Single substitutions in a nanobody designed against a Chitinolyticbacter BspC domain-containing protein

The starting design was a 118-residue nanobody (VHH) that engaged its target, a BspC domain-containing protein from Chitinolyticbacter, through all three complementarity-determining regions (CDRs). All structures and binding effects described here were computed and would need confirmation by experiment.

Target sequence, possibly one domain of the protein: MNRLLLPLLLAAPLLASAAEAPQAVSADVIRCYERLLERVPKRTPYSSILASESQLAAGQVERQRSAFSSRISQPVDARVIIRGTGWRERTEVPLWLKCGLNNGQIVTWEVEKRVSQNPS

Starting nanobody: QVQLVQSGGGLVQAGGSLRLSCAASVRNFILFSMGWYRQAPGKQRELVADIFSSGSANYADSGKGRFTISRDNAKNTVYLQMNRLKPEDTAVYYCHARDIVRPGKEAWGQGTQVTVSS

Predicted starting complex, target first:
């Protein structure tokens, strides 16, 4: 009686790189950016704004009660900060794209030239 | 680059309803503003509704209160629910996508006929 031992197939683990997933972007960051796309050309000297997918993914939501900025004292419970650019007088200008929220609603916004590592 | 595939449409009697669907072939759907346009014979293509990834929607006056735009970001799909249809709603309906991070980048679906008989 021949007992056939099944050969153990040594399957080397194939480490496949995970497919590049879409970058996660905060809902509040998207809401802010969409508002500013609409408002900035109508209310400021910038004819347009732009933020890349990576800049939107790096957008920050600061959940802290404070005054919105050094120039706008509106109290807010969250602040959205996005690195982007604006177009003004045929020149691309680095901007802070900013929104202030209360209870999930945008109550104020500002675009500010990026002259430091942090917005005012 | 962006491909939009529409479904739905057809013939319906006045007062009826239809739901249009549009599936987008994109890597990051939340970076697209989606919309529906329509074009009746001999007329300019006109906006019906659009919707941001945030869920904020805008409606043309002609369909306000009767039409509802929605999106399912998990399925890369936008919908138009059309209720209380009128013969004046007869047109070819087009899905539209606009890239919010690449100005001027947009795409159109193939179009679907909606016909409302009296």
């Amino acid at each position: 009686m021949n007992r056939l031992l099944l050969p153990l197939l040594l399957a080397a683990p194939l480490l496949a790189s995970a497919a590049e997933a879409p970058q996660a972007v905060s809902a509040d960051v998207i809401r802010c950016y969409e508002r500013l796309l609409e408002r900035v050309p109508k209310r400021t000297p910038y004819s347009s704004i732009l933020a890349s997918e990576s800049q939107l993914a790096a957008g920050q939501v600061e959940r802290q009660r404070s005054a919105f900025s050094s120039r706008i004292s509106q109290p807010v419970d969250a602040r959205v900060i996005i690195r982007g650019t604006g177009w003004r007088e045929r020149t691309e200008v680095p901007l802070w794209l900013k929104c202030g929220l209360n209870n999930g609603q945008i109550v104020t916004w500002e675009v500010e030239k990026r002259v430091s590592q942090n917005p005012s | 680059q962006v491909q939009l595939v529409q479904s739905g449409g057809g013939l319906v009697q006045a007062g009826g309803s239809l739901r249009l669907s549009c599936a987008a072939s994109v890597r990051n759907f939340i970076l697209f503003s989606m919309g529906w346009y329509r074009q009746a014979p001999g007329k300019q293509r006109e906006l019906v509704a659009d919707i941001f990834s945030s869920g904020s929607a805008n409606y043309a006056d002609s369909g306000k209160g009767r039409f509802t735009i929605s999106r399912d970001n998990a399925k890369n799909t936008v919908y138009l629910q059309m209720n209380r249809l009128k013969p004046e709603d007869t047109a070819v309906y087009y899905c539209h996508a606009r890239d919010i991070v690449r100005p001027g980048k947009e795409a159109w679906g193939q179009g679907t006929q909606v016909t409302v008989s009296s």

Residues were numbered sequentially along each chain, not by an antibody scheme. In CDR1, the nanobody's Arg27, Asn28 and Leu31 gathered around target Glu53. In CDR2, its Phe52, Ser53 and Ser54 converged on a second helical glutamate, target Glu34, while Ile100 of CDR3 lay against target Tyr33. Each mutant was made from, and compared with, the best design so far, termed the baseline.

1. The substitution p.Ile100Ser replaced a CDR3 residue that rested on target Tyr33 and shared a backbone hydrogen bond with it. Predicted affinity fell, and isoleucine was kept. The mutant could not be placed reliably on the target, but a small polar side chain probably gave up useful nonpolar contact.

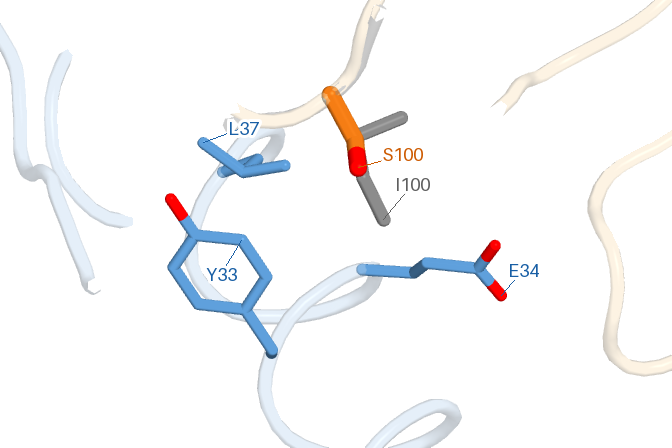
The p.Ile100Ser mutant is laid onto the baseline pose, with the old side chain gray, the new one orange, and target Tyr33, Glu34 and Leu37 blue. Dashes in these pictures mark polar contacts in a single prediction; a bond that most other predictions lack is treated as absent in the text.

2. In CDR1, p.Arg27Trp exchanged the arginine that formed a salt bridge with target Glu53 for a large aromatic residue. This mutant scored below the baseline and was set aside. Its binding geometry was uncertain, although the neutral indole could not have reproduced the charge pairing.

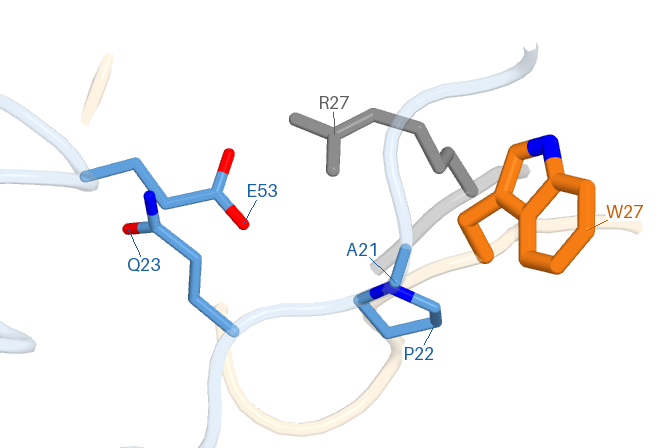
The p.Arg27Trp site is shown with target Ala21, Pro22, Gln23 and Glu53.

3. Nanobody Ser53 made backbone and side-chain hydrogen bonds to target Glu34 before the substitution p.Ser53Ile. The change was predicted to diminish binding and was dropped. No dependable model of the complex emerged; loss of the hydroxyl and added branching beside the carboxylate were both plausible causes.

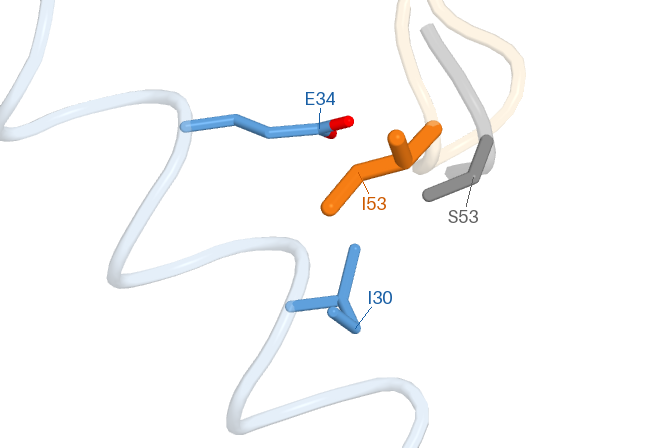
The p.Ser53Ile mutant is superimposed on the baseline pose beside target Ile30 and Glu34.

4. With p.Phe52Ile, an aliphatic side chain replaced the CDR2 ring that lay against target Glu34. Predicted affinity fell, so phenylalanine stayed. The new contacts could not be established, but a flat ring may have covered the glutamate side chain better than the smaller isoleucine could.

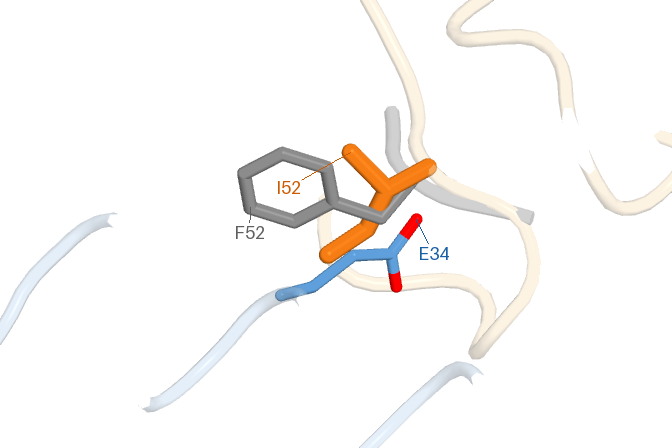
The substitution p.Phe52Ile is shown next to target Glu34.

5. The substitution p.Arg27Ile put a branched hydrocarbon in place of the nanobody's salt-bridge partner for target Glu53. It was predicted to diminish binding and was not adopted. The mutant's orientation remained unclear. Since isoleucine and tryptophan differ greatly in size, the missing charge seemed a likelier cause than bulk.

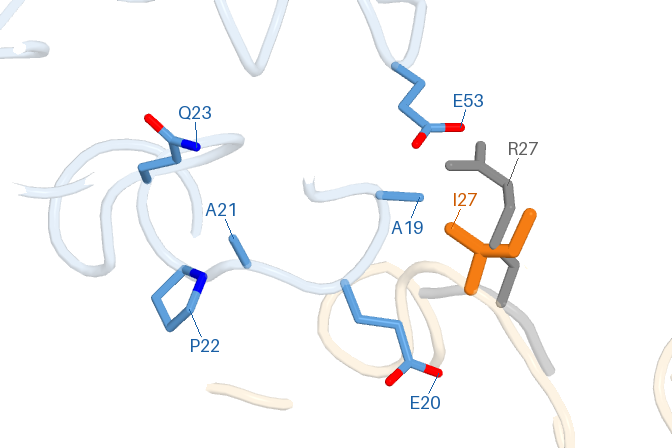
Target Ala19, Glu20, Ala21, Pro22, Gln23 and Glu53 are drawn around p.Arg27Ile.

6. In CDR2, p.Ser54Thr added a methyl group to a serine that touched target Arg31 and hydrogen-bonded to target Glu34. The mutant scored below the baseline, which was retained. No trustworthy arrangement was obtained. Because threonine still offered a hydroxyl, its branch may have crowded the site or misdirected that group.

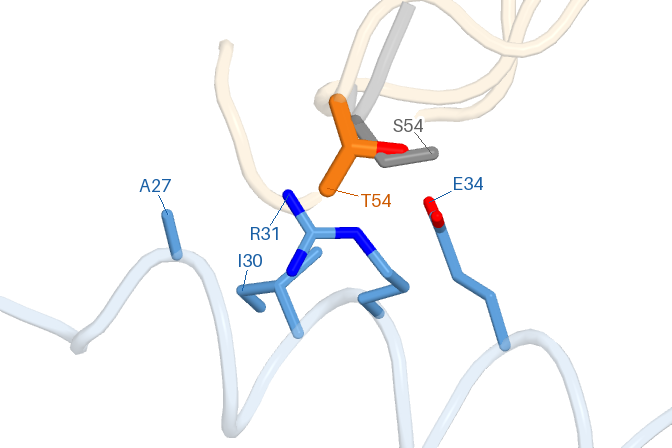
The p.Ser54Thr mutant is overlaid on the baseline pose with target Ala27, Ile30, Arg31 and Glu34.

7. At the same position, p.Ser54Gly removed the side chain from the residue that met target Arg31 and Glu34. Predicted affinity fell, and serine was kept. Although the complex was not modelled with confidence, the absent hydroxyl and a more flexible loop could each have contributed.

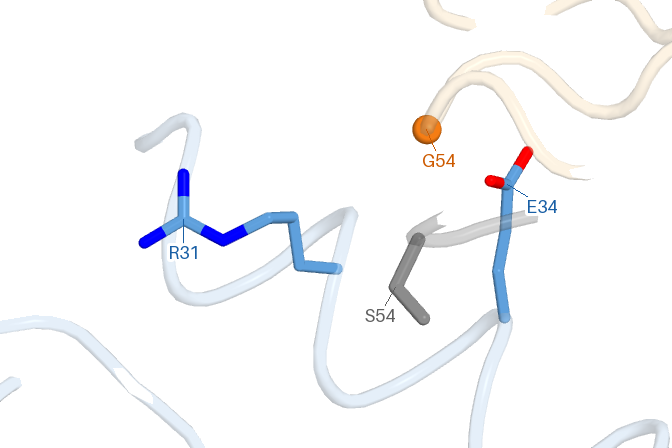
The p.Ser54Gly site appears alongside target Arg31 and Glu34.

8. The substitution p.Asn28Phe altered a CDR1 residue that rested against target Pro22 and hydrogen-bonded to the target's Gln23 backbone and to its Glu53. It was predicted to diminish binding and was discarded. Where the ring would sit was uncertain, but it lacked the amide that had apparently linked a target loop and helix.

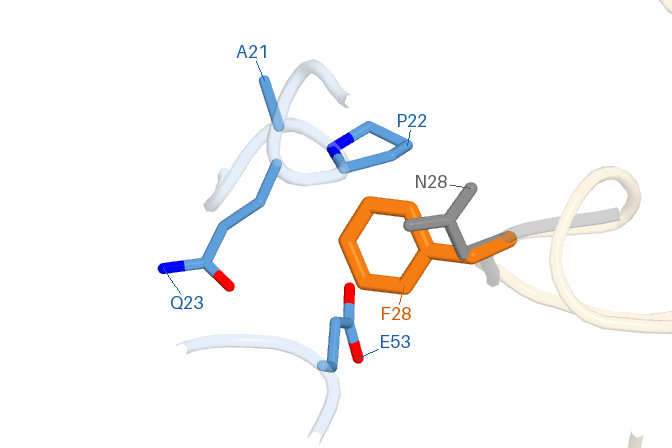
The p.Asn28Phe mutant is placed on the baseline pose with target Ala21, Pro22, Gln23 and Glu53.

9. Nanobody Leu31, which leaned on target Glu53, was shortened by p.Leu31Val. The resulting design scored below the baseline and was not pursued. Without a reliable structure, the explanation was tentative: valine may have been too short to reach the surface that leucine covered.

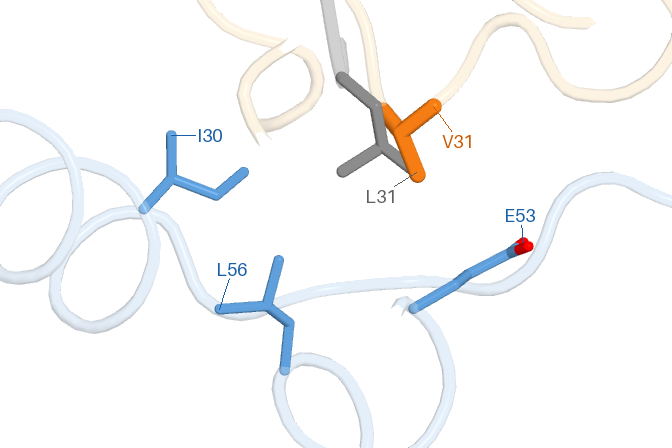
The substitution p.Leu31Val is drawn with target Ile30, Glu53 and Leu56.

10. With p.Arg27Leu, the CDR1 arginine paired with target Glu53 gave way to leucine. Predicted affinity fell, and arginine remained. This mutant also lacked a well-defined binding mode. Tryptophan, isoleucine and leucine had all scored below arginine, which suggested a need for its charge, and perhaps its reach.

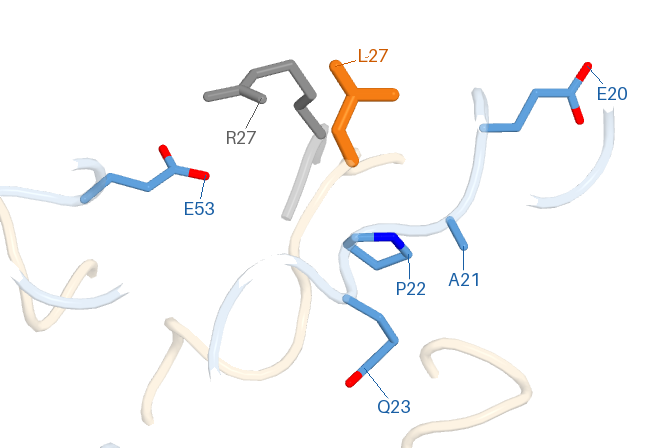
The p.Arg27Leu site is shown among target Glu20, Ala21, Pro22, Gln23 and Glu53.

11. The substitution p.Ile100Leu moved the branch point of the CDR3 residue that lay on target Tyr33 and made a backbone hydrogen bond to it. Predicted affinity rose sharply, and this mutant became the baseline. Leu100 kept the hydrogen bond but now packed against target Leu37, one helical turn from Tyr33. As the two side chains are isomers, the gain probably came from shape, with leucine carrying its nonpolar bulk farther from the backbone.

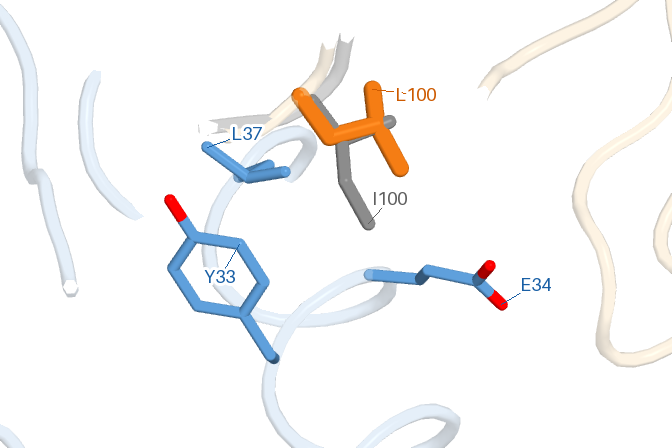
The substitution p.Ile100Leu is shown with target Tyr33, Glu34 and Leu37.

12. In CDR1, p.Ile30Arg introduced a long, charged side chain where the nanobody had contacted target Val25. It was predicted to diminish binding, so the baseline was unchanged. The arginine lay instead against the target's own Ile30. Both target residues were nonpolar and probably offered little compensation for drawing a charge partly out of water.

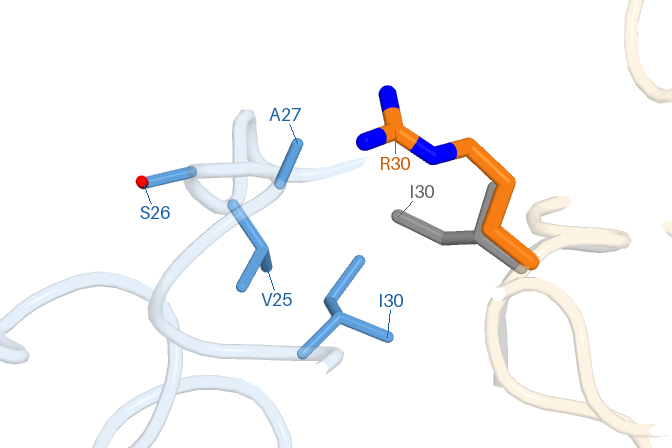
Nanobody p.Ile30Arg is drawn beside target Val25, Ser26, Ala27 and Ile30.

13. The substitution p.Ser53Thr enlarged the CDR2 serine that hydrogen-bonded to target Glu34 through both backbone and side chain. The mutant scored far below the baseline and was rejected. Thr53 kept the backbone bond and touched target Ile30, but the side-chain bond disappeared. The methyl group may have turned the hydroxyl away from the glutamate; together with the isoleucine result, this suggested that the position tolerated branching poorly.

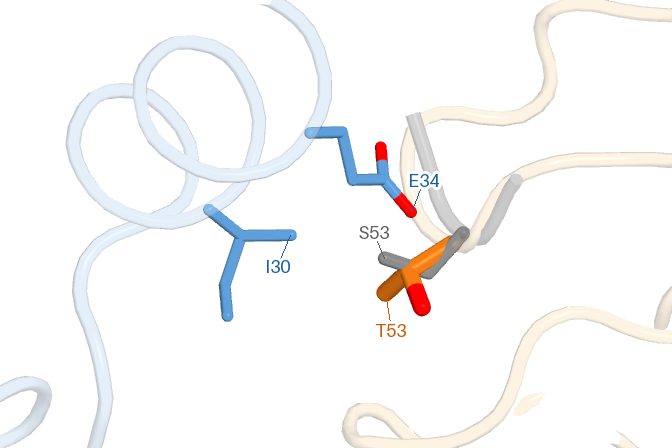
Target Ile30 and Glu34 are shown at the site of p.Ser53Thr.

14. In CDR3, p.Val101Thr swapped a methyl for a hydroxyl on a residue that only grazed target Tyr33, Leu50, Ala51, Ser52, Glu53 and Leu56. The substitution was predicted to boost binding and joined p.Ile100Leu in the baseline. Thr101 settled against target Ser52, while nanobody Ile30 lost its packing with target Val25. A polar group of similar size may have suited this target loop better, although no new hydrogen bond was identified for the threonine.

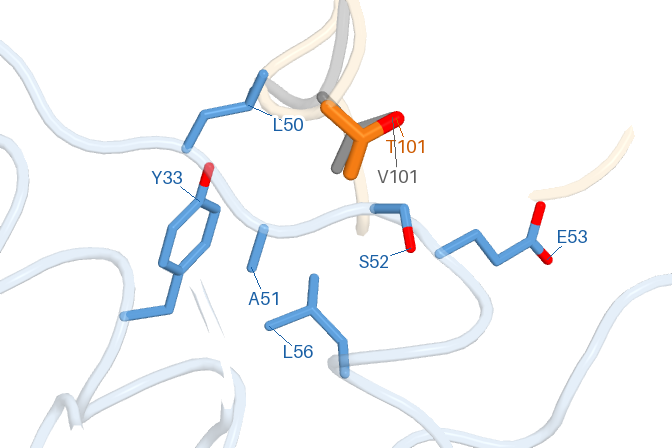
The p.Val101Thr site is drawn with target Tyr33, Leu50, Ala51, Ser52, Glu53 and Leu56.

15. Nanobody Ile30, now in only glancing contact with target Val25, Ile30 and Glu34, was trimmed by p.Ile30Val. Predicted affinity was essentially unchanged, and isoleucine was retained. Valine rested against target Ile30. The position seemed to accept either aliphatic residue, whereas the longer, charged arginine had been disfavored.

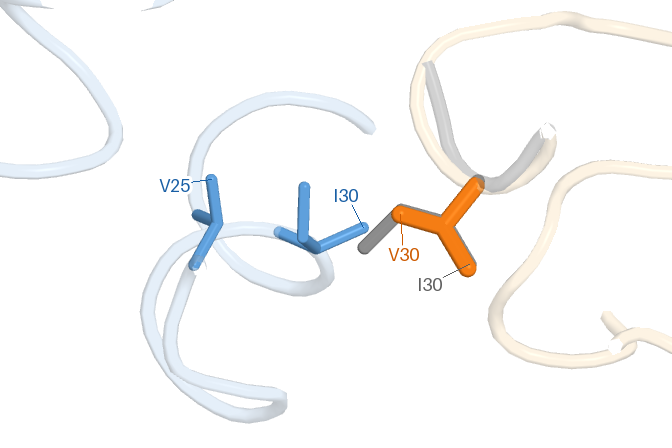
Nanobody p.Ile30Val appears next to target Val25 and Ile30.

16. With p.Leu100Asp, an acidic residue replaced the CDR3 leucine that met target Leu37 and shared a backbone hydrogen bond with target Tyr33. Predicted affinity fell steeply, and leucine stayed. Asp100 preserved both interactions, so the contacts alone did not explain the result. Burying a carboxylate against a hydrocarbon, near target Glu34, was probably costly, consistent with the nonpolar preference suggested by the serine mutant.

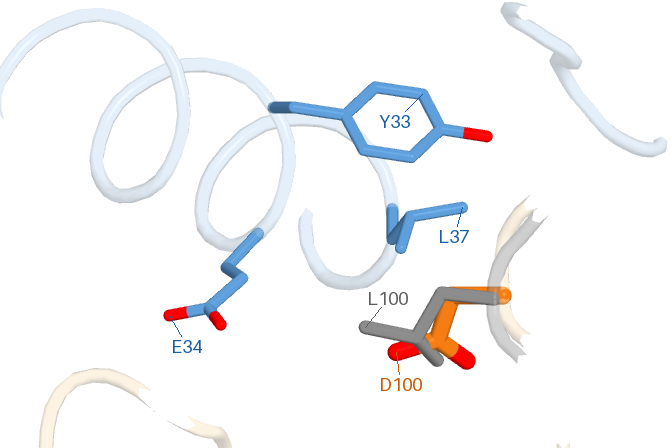
Target Tyr33, Glu34 and Leu37 are drawn around p.Leu100Asp.

17. The substitution p.Arg98Lys exchanged one basic residue for another at a CDR3 position with no persistent target contact. The mutant scored about level with the baseline and was not carried forward. Lysine likewise formed no lasting contact, and conserving the charge outside the interface presumably disturbed little.

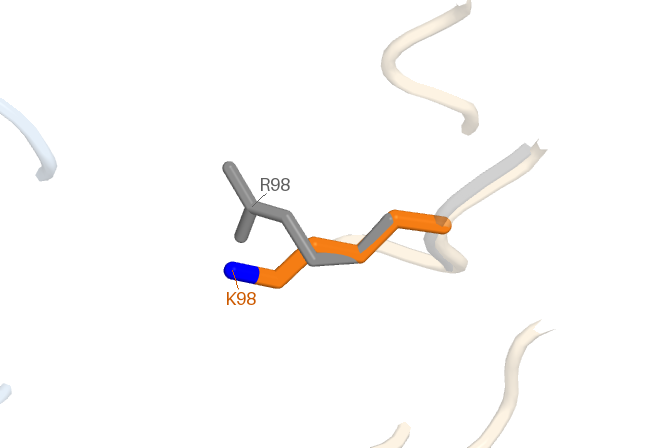
The substitution p.Arg98Lys is shown alone, with no target residue near enough to draw.

The best design overall carried p.Ile100Leu and p.Val101Thr. It scored far above the starting nanobody, and its interface was predicted with confidence.

Final nanobody: QVQLVQSGGGLVQAGGSLRLSCAASVRNFILFSMGWYRQAPGKQRELVADIFSSGSANYADSGKGRFTISRDNAKNTVYLQMNRLKPEDTAVYYCHARDLTRPGKEAWGQGTQVTVSS

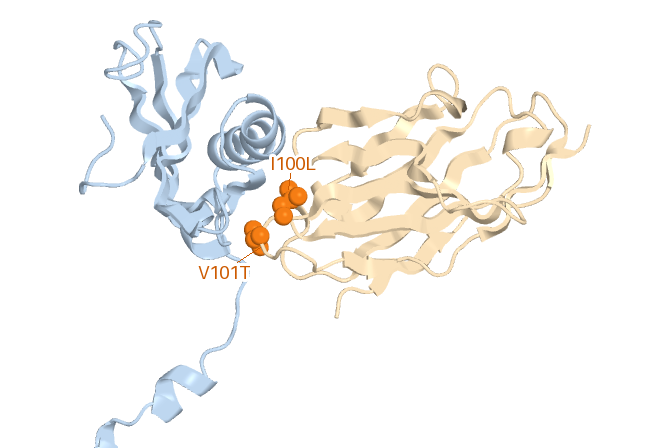
The whole final complex is shown with the target pale blue, the nanobody pale orange, and the substituted Leu100 and Thr101 side chains as orange spheres.

Taken together, the predictions favored a binder that held both target glutamates with closely fitted side chains. Around target Glu53, this meant a positive Arg27, a hydrogen-bonding Asn28 and the nonpolar reach of Leu31, with the first two also engaging the target loop from Ala21 to Gln23 in the final model. Around target Glu34, it meant an aromatic Phe52 and the small, unbranched hydroxyl side chains of Ser53 and Ser54. Most mutants at these sites lacked a reliable structure, so the preferences were clearer than their causes.

In CDR3, the predictions favored a nonpolar Leu100 reaching target Leu37 and a small polar Thr101 beside target Ser52, while the untested Pro103 rested on target Leu50. Nanobody position 30 accepted isoleucine or valine, and position 98 arginine or lysine. The nanobody changes to avoid, on this computed evidence, were hydrophobic replacements at 27 and 28, smaller side chains at 31 and 52, branching at 53 and 54, glycine at 54, arginine at 30, and a small polar or acidic residue at 100.